Editing an antibody Fv against RraB

The target is the ribonuclease E inhibitor RraB from Caulobacteraceae: MSVFELNADVLAKLAASGADMISVRPVDFSVVFPDQEAAEAFAFLVRAKGFTTSIRRGDEDTASWDVTATLPLSPTCEAITIVELELEGMANPYGGQTDGWGFMRTMASSNQNT

The starting binder, with heavy (HC) and light (LC) chains each numbered sequentially: VH: QVQLQESGPGLVKPSETLSLTCTVSGGLIGAFGVRWGWIRQPPGKGLEWIGSIRNRGRTYYNPSLKSRVTISVDTSKNQFSLKMNSMTAADTAVYYCARQDPGVIKTDPDIIVYLFAYWGQGTLVTVSS VL: QSALTQPPSVSGAPGQRVAISCTGSSANIGAGSYVHWYQQLPRTAPKLLIYGNSNRASGVPDRFSGSQSGTSASLVITGLQPEDEADYFCQSYDSSLKARVFGTGTKVTVL

Structure prediction before any mutation:
């Protein structure tokens, strides 16, 4: 199954659950790197292309540096897939790998500010 | 609401391969930022992490089991699987699948912790002749 | 032996306070790895209770609290209730084993 077909399936399921799939909205893309220097280099490059970024390390894994690259876009299958392919191409020279996309909130966000 | 259900044989002969599947409902296997894990619990004993898999297939295995474990994802079926070779009586346990959610700790916001937030009901696997 | 050691059992009367220790080492809790706590009711799957040493998971009553000091962590239950009777497991990461590790487990009995 191609990346486009996988994204089409995900988007269809999100639409069926009532998510707004029409409006321009922040879309989060996850890219994972083996070290901090690689993650920072990638984050620098994608900020020049209009993404905002955050970098976090997994406290359980010595080779898990997570970059969340966020871009406002209308979440069509074509738009999402083009962005994922572009991010993967930019990540590969630094040993990075894309790890999906979405609008995910962390458990800390749900628990900290209530 | 995300739900996980383990399926597979309840009885495995010594030296054979265990094959378990976890079916995810109420959520997507491709969900952003999560990991999918397998944990086991021998009867009356504690929990042992077996391994985890990320959205695009990167795996993390307990080194004590790594030589005989494979975790995989089938996104078209919304499932992930555990394969464990060379089973022995010591491998008799309840096997759980779980979704690991990312957590951010307010006082240490540059760290992600991966938490076993959703568990299947578990399936007993007995290794016996 | 086990990377995280817990007392096998603790008990208390309803309304009382119980504390469960989780003793680790410099390879896990002492290296700054966070401690999480899971509650396992009889014949059920574990449920996340506390994460990041002291943060309660969604829906967990405030009578449950966690802390960490040095190479050890502690789960405290105040106002003990009959439904708190369960097994409790701490969980962290061990850098020597390169694995997520669970504690030996503690059975809480409500008298």
């Amino acid at each position: 199954m191609s990346v486009f077909e996988l994204n089409a399936d995900v988007l269809a399921k999100l639409a069926a659950s009532g998510a707004d799939m029409i409006s321009v909205r922040p879309v989060d893309f996850s890219v994972v790197f083996p070290d901090q220097e690689a993650a920072e280099a990638f984050a620098f490059l994608v900020r020049a292309k209009g993404f905002t970024t955050s970098i976090r390390r997994g406290d359980e894994d010595t080779a898990s540096w997570d970059v969340t690259a966020t871009l406002p876009l209308s979440p069509t299958c074509e738009a999402i897939t083009i962005v994922e392919l572009e991010l993967e191409g930019m990540a590969n020279p630094y040993g990075g790998q894309t790890d999906g996309w979405g609008f995910m909130r962390t458990m800390a966000s749900s628990n900290q500010n209530t | 609401q995300v739900q996980l259900q383990e399926s597979g044989p309840g009885l495995v002969k010594p030296s054979e391969t265990l094959s378990l599947t976890c079916t995810v409902s109420g959520g997507l296997i491709g969900a952003f930022g999560v990991r999918w894990g397998w944990i086991r619990q021998p009867p009356g004993k504690g929990l042992e992490w077996i391994g985890s898999i990320r959205n695009r297939g990167r795996t993390y295995y307990n080194p004590s089991l790594k030589s005989r474990v494979t975790i995989s994802v089938d996104t078209s079926k919304n499932q992930f699987s555990l394969k464990m070779n060379s089973m022995t009586a010591a491998d008799t346990a309840v096997y759980y699948c779980a979704r690991q959610d990312p957590g951010v700790i307010k006082t240490d916001p540059d760290i992600i912790v991966y938490l076993f937030a959703y568990w299947g009901q578990g399936t007993l696997v007995t290794v016996s002749s | 032996q086990s990377a995280l050691t817990q007392p096998p059992s603790v008990s208390g009367a309803p309304g009382q306070r119980v504390a469960i220790s989780c003793t680790g080492s410099s390879a896990n809790i002492g290296a700054g790895s966070y401690v999480h706590w899971y509650q396992q009711l009889p014949r059920t799957a574990p449920k996340l209770l506390i994460y990041g040493n002291s943060n309660r998971a969604s829906g967990v009553p405030d009578r449950f609290s966690g802390s960490q000091s040095g190479t050890s962590a502690s789960l405290v239950i105040t106002g003990l209730q009959p439904e708190d009777e369960a097994d409790y497991f701490c969980q962290s990461y061990d850098s020597s084993l390169k694995a997520r590790v669970f504690g030996t487990g503690t059975k809480v009995t409500v008298l």

All structures and outcomes here are a structural model's predictions, plausible but untested by experiment.

Round 1. Q: HC R35 grazes target S64, while HC D101 and I105 make no lasting contact. What follows from R to E at position 35, D to L at 101 and I to P at 105? A: The design ranks far lower than the start, which remains the reference. None of the new residues holds the target, though LC Y34 gains a backbone hydrogen bond to target D59. Placing glutamate near an acidic surface or proline in a loop may hurt, but the edits cannot be separated.

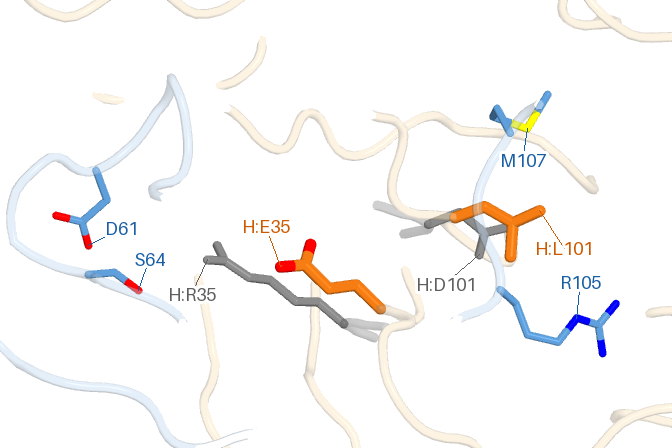
HC R to E at 35 and D to L at 101, old side chains gray and new orange, with target D61, S64, R105 and M107 in blue. Throughout, dashed lines are the polar contacts of just the one model drawn; a bond that most other predictions lack is treated as absent in the text.

Round 2. Q: LC Y93 rests against target E60. What does Y to V at position 93 do? A: The rank is about level, and the reference stays. Valine touches target D59 and E60, so the aromatic ring seems dispensable.

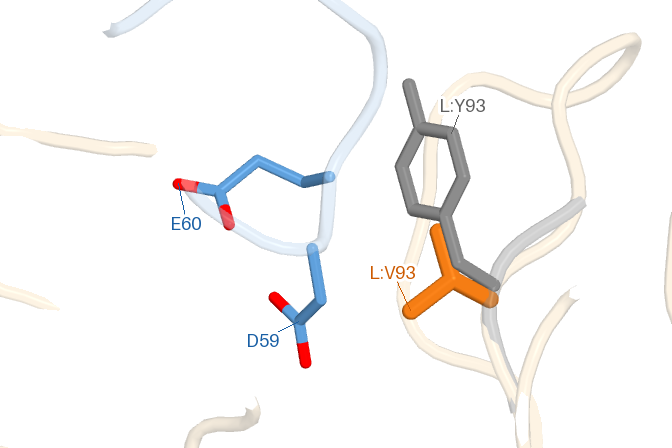
LC Y to V at 93, with target D59 and E60.

Round 3. Q: HC R58 brushes target A63 and Q97, HC V104 meets target R56, and LC Y93 meets target E60. How do HC R to S at position 58, HC V to N at 104 and LC Y to R at 93 fare? A: Together they rank lower and are dropped. HC S58 skims target Q97, HC N104 hydrogen-bonds to target R56, and LC R93 bonds to the backbone of target E60 and D61. Losses elsewhere may outweigh this: HC P109's backbone bond to target R56 and LC R100's salt bridge to target E60.

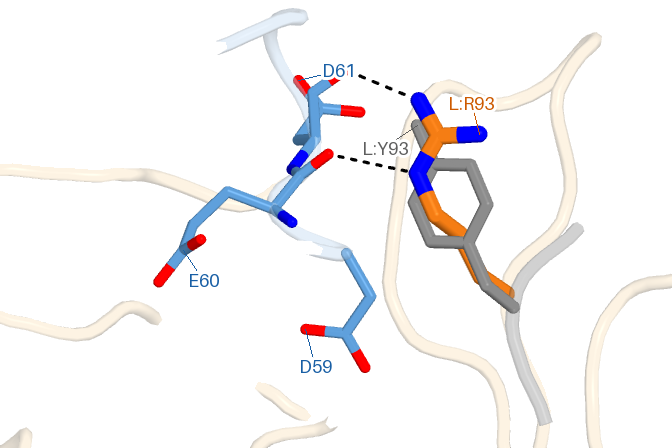
LC Y to R at 93, with target D59, E60 and D61.

Round 4. Q: What about HC R to I at position 58 alone, where the CDR-H2 arginine only just reaches target A63 and Q97? A: This ranks higher and becomes the reference. Isoleucine packs against target V32 and Q97, and HC R56 gains a backbone hydrogen bond to target D99. A branched, nonpolar side chain probably fits these target strands better than a long, charged one.

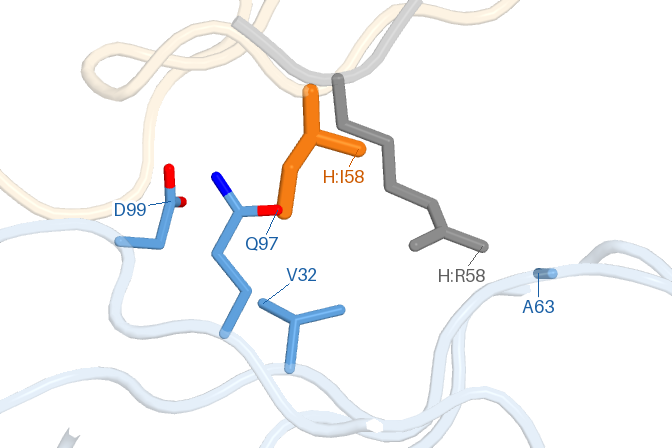
HC R to I at 58, with target V32, A63, Q97 and D99.

Round 5. Q: HC I111 in CDR-H3 lies against target R57 and D59. Does I to L at position 111 matter? A: The rank hardly moves, so the reference stands. Leucine keeps both contacts, suggesting either shape fits, although HC P109 loses its backbone bond to target R56.

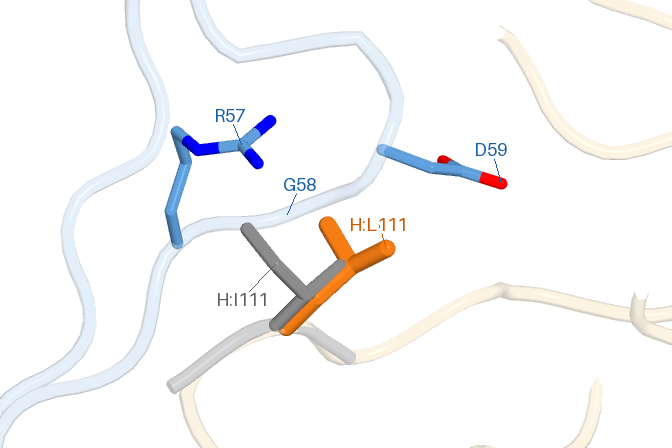
HC I to L at 111, with target R57, G58 and D59.

Round 6. Q: HC I58 contacts target V32 and Q97, HC Y114 hydrogen-bonds to target D66, and LC R100 forms salt bridges with target D59 and E60. What comes of HC I to A at position 58, HC Y to Q at 114 and LC R to N at 100? A: The trio ranks far lower and is discarded. The binder cannot be placed reliably, so its new contacts are unknown. Giving up packing and charge pairing together is a plausible cause, but no single edit can be blamed.

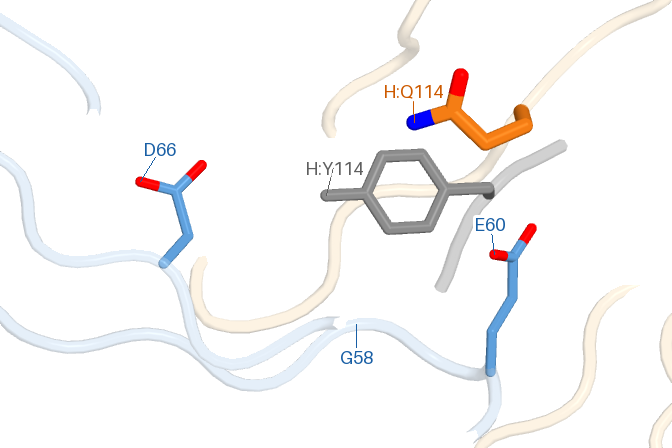
HC Y to Q at 114, with target G58, E60 and D66.

Round 7. Q: HC I58 spans target V32 and Q97. What happens with I to V at position 58? A: It ranks about the same, and isoleucine stays. Valine, one carbon smaller, retains only target Q97, so touching target V32 appears optional.

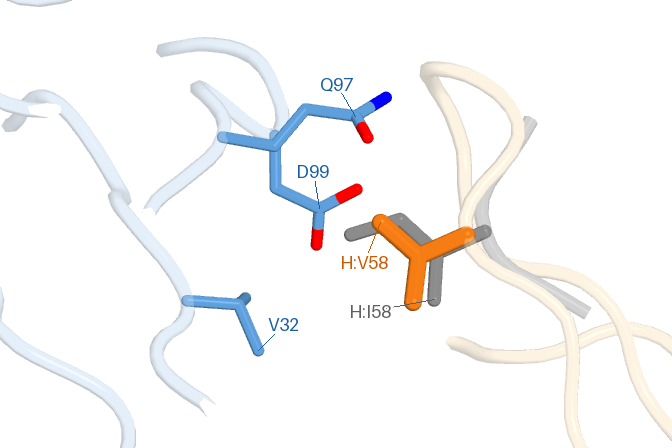
HC I to V at 58, with target V32, Q97 and D99.

Round 8. Q: HC I111 sits on target R57 and D59. How does I to R at position 111 compare? A: It roughly ties with the reference and is not kept. Arginine still packs against target R57, despite their like charges, but no longer against target D59. Nearby backbone hydrogen bonds may hold this loop whatever the side chain.

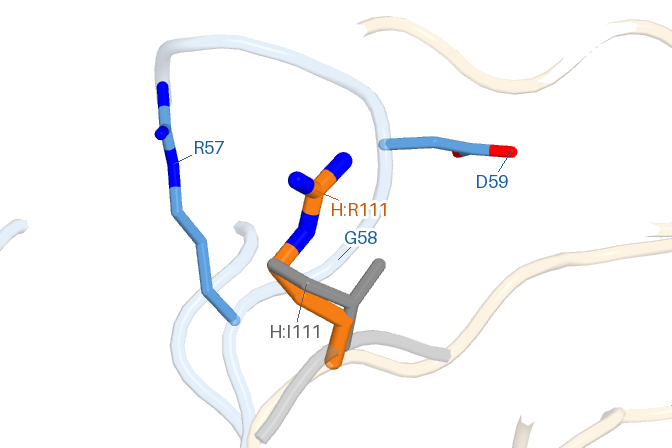
HC I to R at 111, with target R57, G58 and D59.

Round 9. Q: LC Y93 in CDR-L3 leans on target E60. Where does Y to N at position 93 lead? A: The rank is essentially unchanged, as is the reference. Asparagine touches target D59 and E60 and hydrogen-bonds to the former, backbone included. Such bonds may merely replace bonds to water.

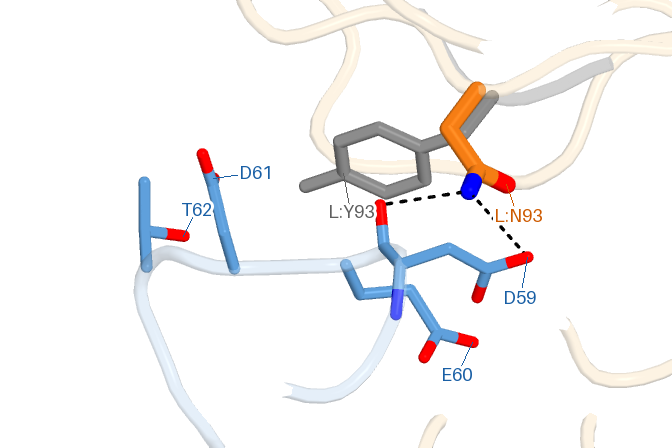
LC Y to N at 93, with target D59 through T62.

Round 10. Q: HC R56 makes a salt bridge with target E84, a hydrogen bond to target N7 and backbone bonds to target Q97 and D99, while packing against target D99 and G100. What does R to Q at position 56 bring? A: It ranks lower, so arginine remains. Glutamine keeps just the backbone bond to target Q97 and the packing on target D99. It likely lacks the charge and reach that this acidic site favors.

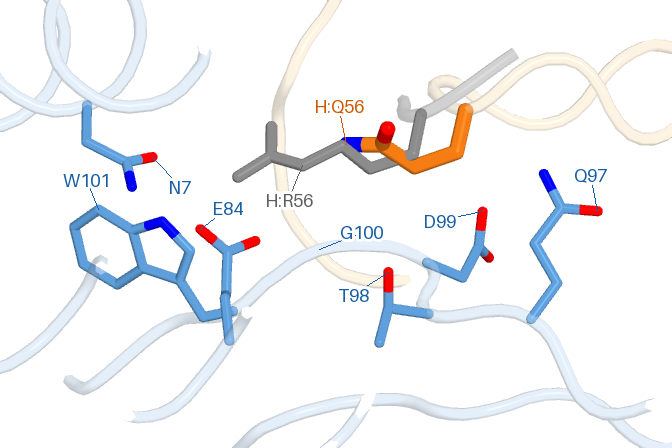
HC R to Q at 56, with target N7, E84 and Q97 through W101.

Round 11. Q: HC N55 lightly touches target D99, HC I111 contacts target R57 and D59, and LC Y93 contacts target E60. What results from HC N to Q at position 55, HC I to L at 111 and LC Y to V at 93? A: The combination ranks higher, and all three edits enter the reference. HC Q55 packs against target D99 and hydrogen-bonds to its backbone, HC L111 keeps the old contacts, and LC V93 adds target D59. The latter two edits are neutral singly, which points to glutamine's longer reach, but that edit is not tested alone.

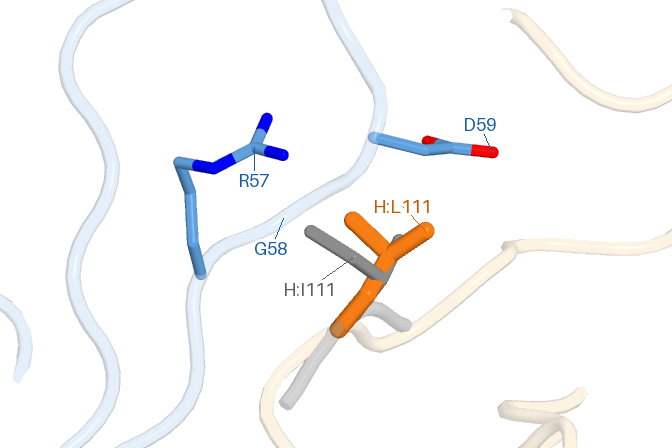
HC I to L at 111, with target R57, G58 and D59.

Round 12. Q: HC L115 has no consistent partner on the target. Does L to F at position 115 shift the rank? A: Not appreciably, and the reference holds. Phenylalanine reaches target A108 and HC V104 gains contact with target R56, but HC Y114 loses its bond to target D66. These changes may cancel.

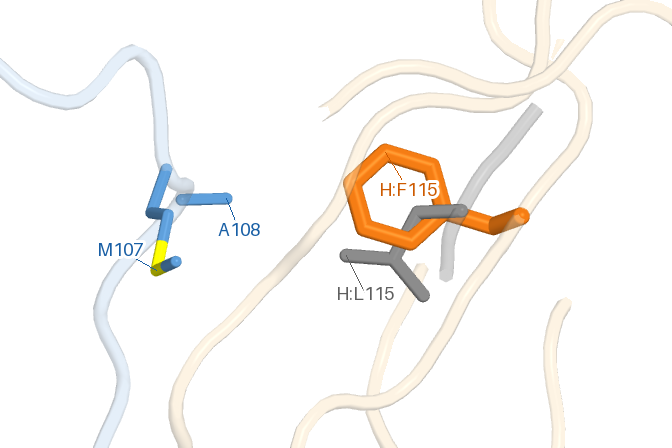
HC L to F at 115, with target M107 and A108.

Round 13. Q: HC G30 in CDR-H1 makes no stable contact. What is the effect of G to A at position 30? A: The design ranks higher and takes over as the reference. Alanine just grazes V10 on a target helix, while HC Q55 loses its bond to the backbone of target D99. The contacts do not explain the gain; alanine may steady the loop.

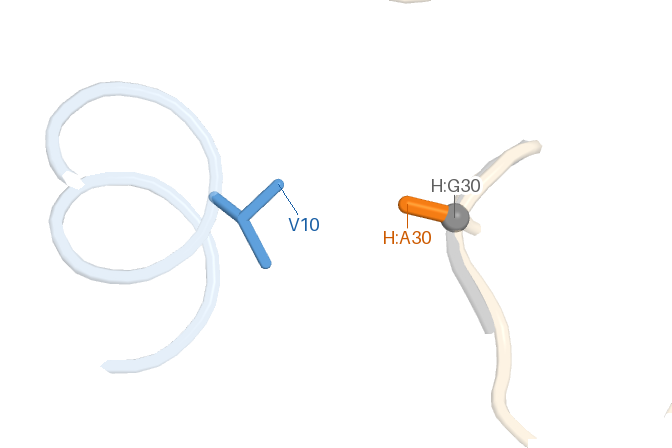
HC G to A at 30, with target V10.

Round 14. Q: LC Y51 packs against target S109, while LC D94 and S95 skim target D61. How do Y to S at position 51, D to N at 94 and S to R at 95 fare? A: They rank about level and are not carried forward. None of the new residues keeps a steady contact, and HC Y114 loses its bond to target D66. These contacts seem to contribute little, though opposing effects could be hidden.

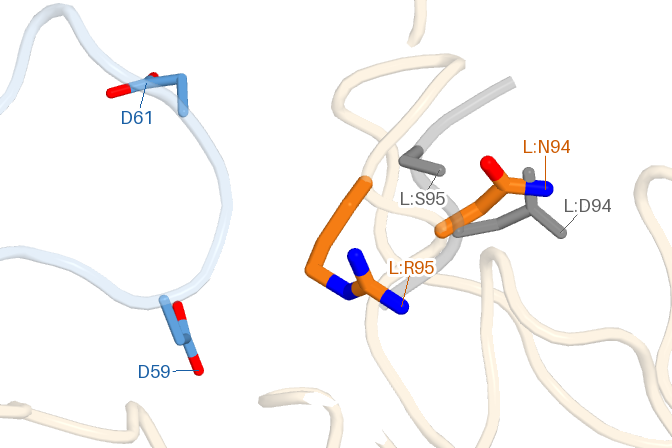
LC S to R at 95 and D to N at 94, with target D59 and D61.

The best design ranks far higher than the start, has a confidently predicted interface, and carries HC A30, Q55, I58 and L111 with LC V93: VH: QVQLQESGPGLVKPSETLSLTCTVSGGLIAAFGVRWGWIRQPPGKGLEWIGSIRQRGITYYNPSLKSRVTISVDTSKNQFSLKMNSMTAADTAVYYCARQDPGVIKTDPDLIVYLFAYWGQGTLVTVSS VL: QSALTQPPSVSGAPGQRVAISCTGSSANIGAGSYVHWYQQLPRTAPKLLIYGNSNRASGVPDRFSGSQSGTSASLVITGLQPEDEADYFCQSVDSSLKARVFGTGTKVTVL

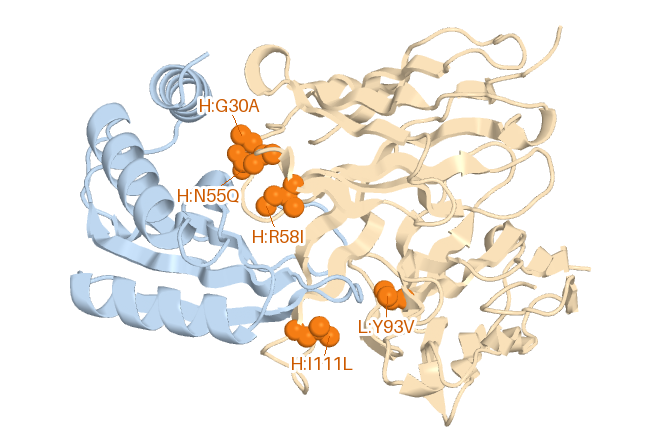
The final complex, target pale blue and binder pale orange, with side chains that differ from the start as orange spheres.

The predictions favor positive side chains facing RraB's acidic groups: HC R56 at target E84, where glutamine ranks lower, and, judging mainly from contacts, HC R54 at target D66 and D99 and HC R35 and LC R100 at target E60. They also favor a branched nonpolar residue at HC 58, alanine at HC 30 and probably glutamine at HC 55. Aromatic HC F32 covers target W101 and its neighbors, while the backbone of HC D110 and I112 pairs with target R57, though no edit tests these positions.

HC 111 and LC 93 tolerate varied side chains, and extra hydrogen bonds alone need not improve predicted binding. Avoid neutralizing HC R56, stripping HC I58, HC Y114 and LC R100 together, or combining an acidic HC 35 with leucine at HC 101 and proline at HC 105.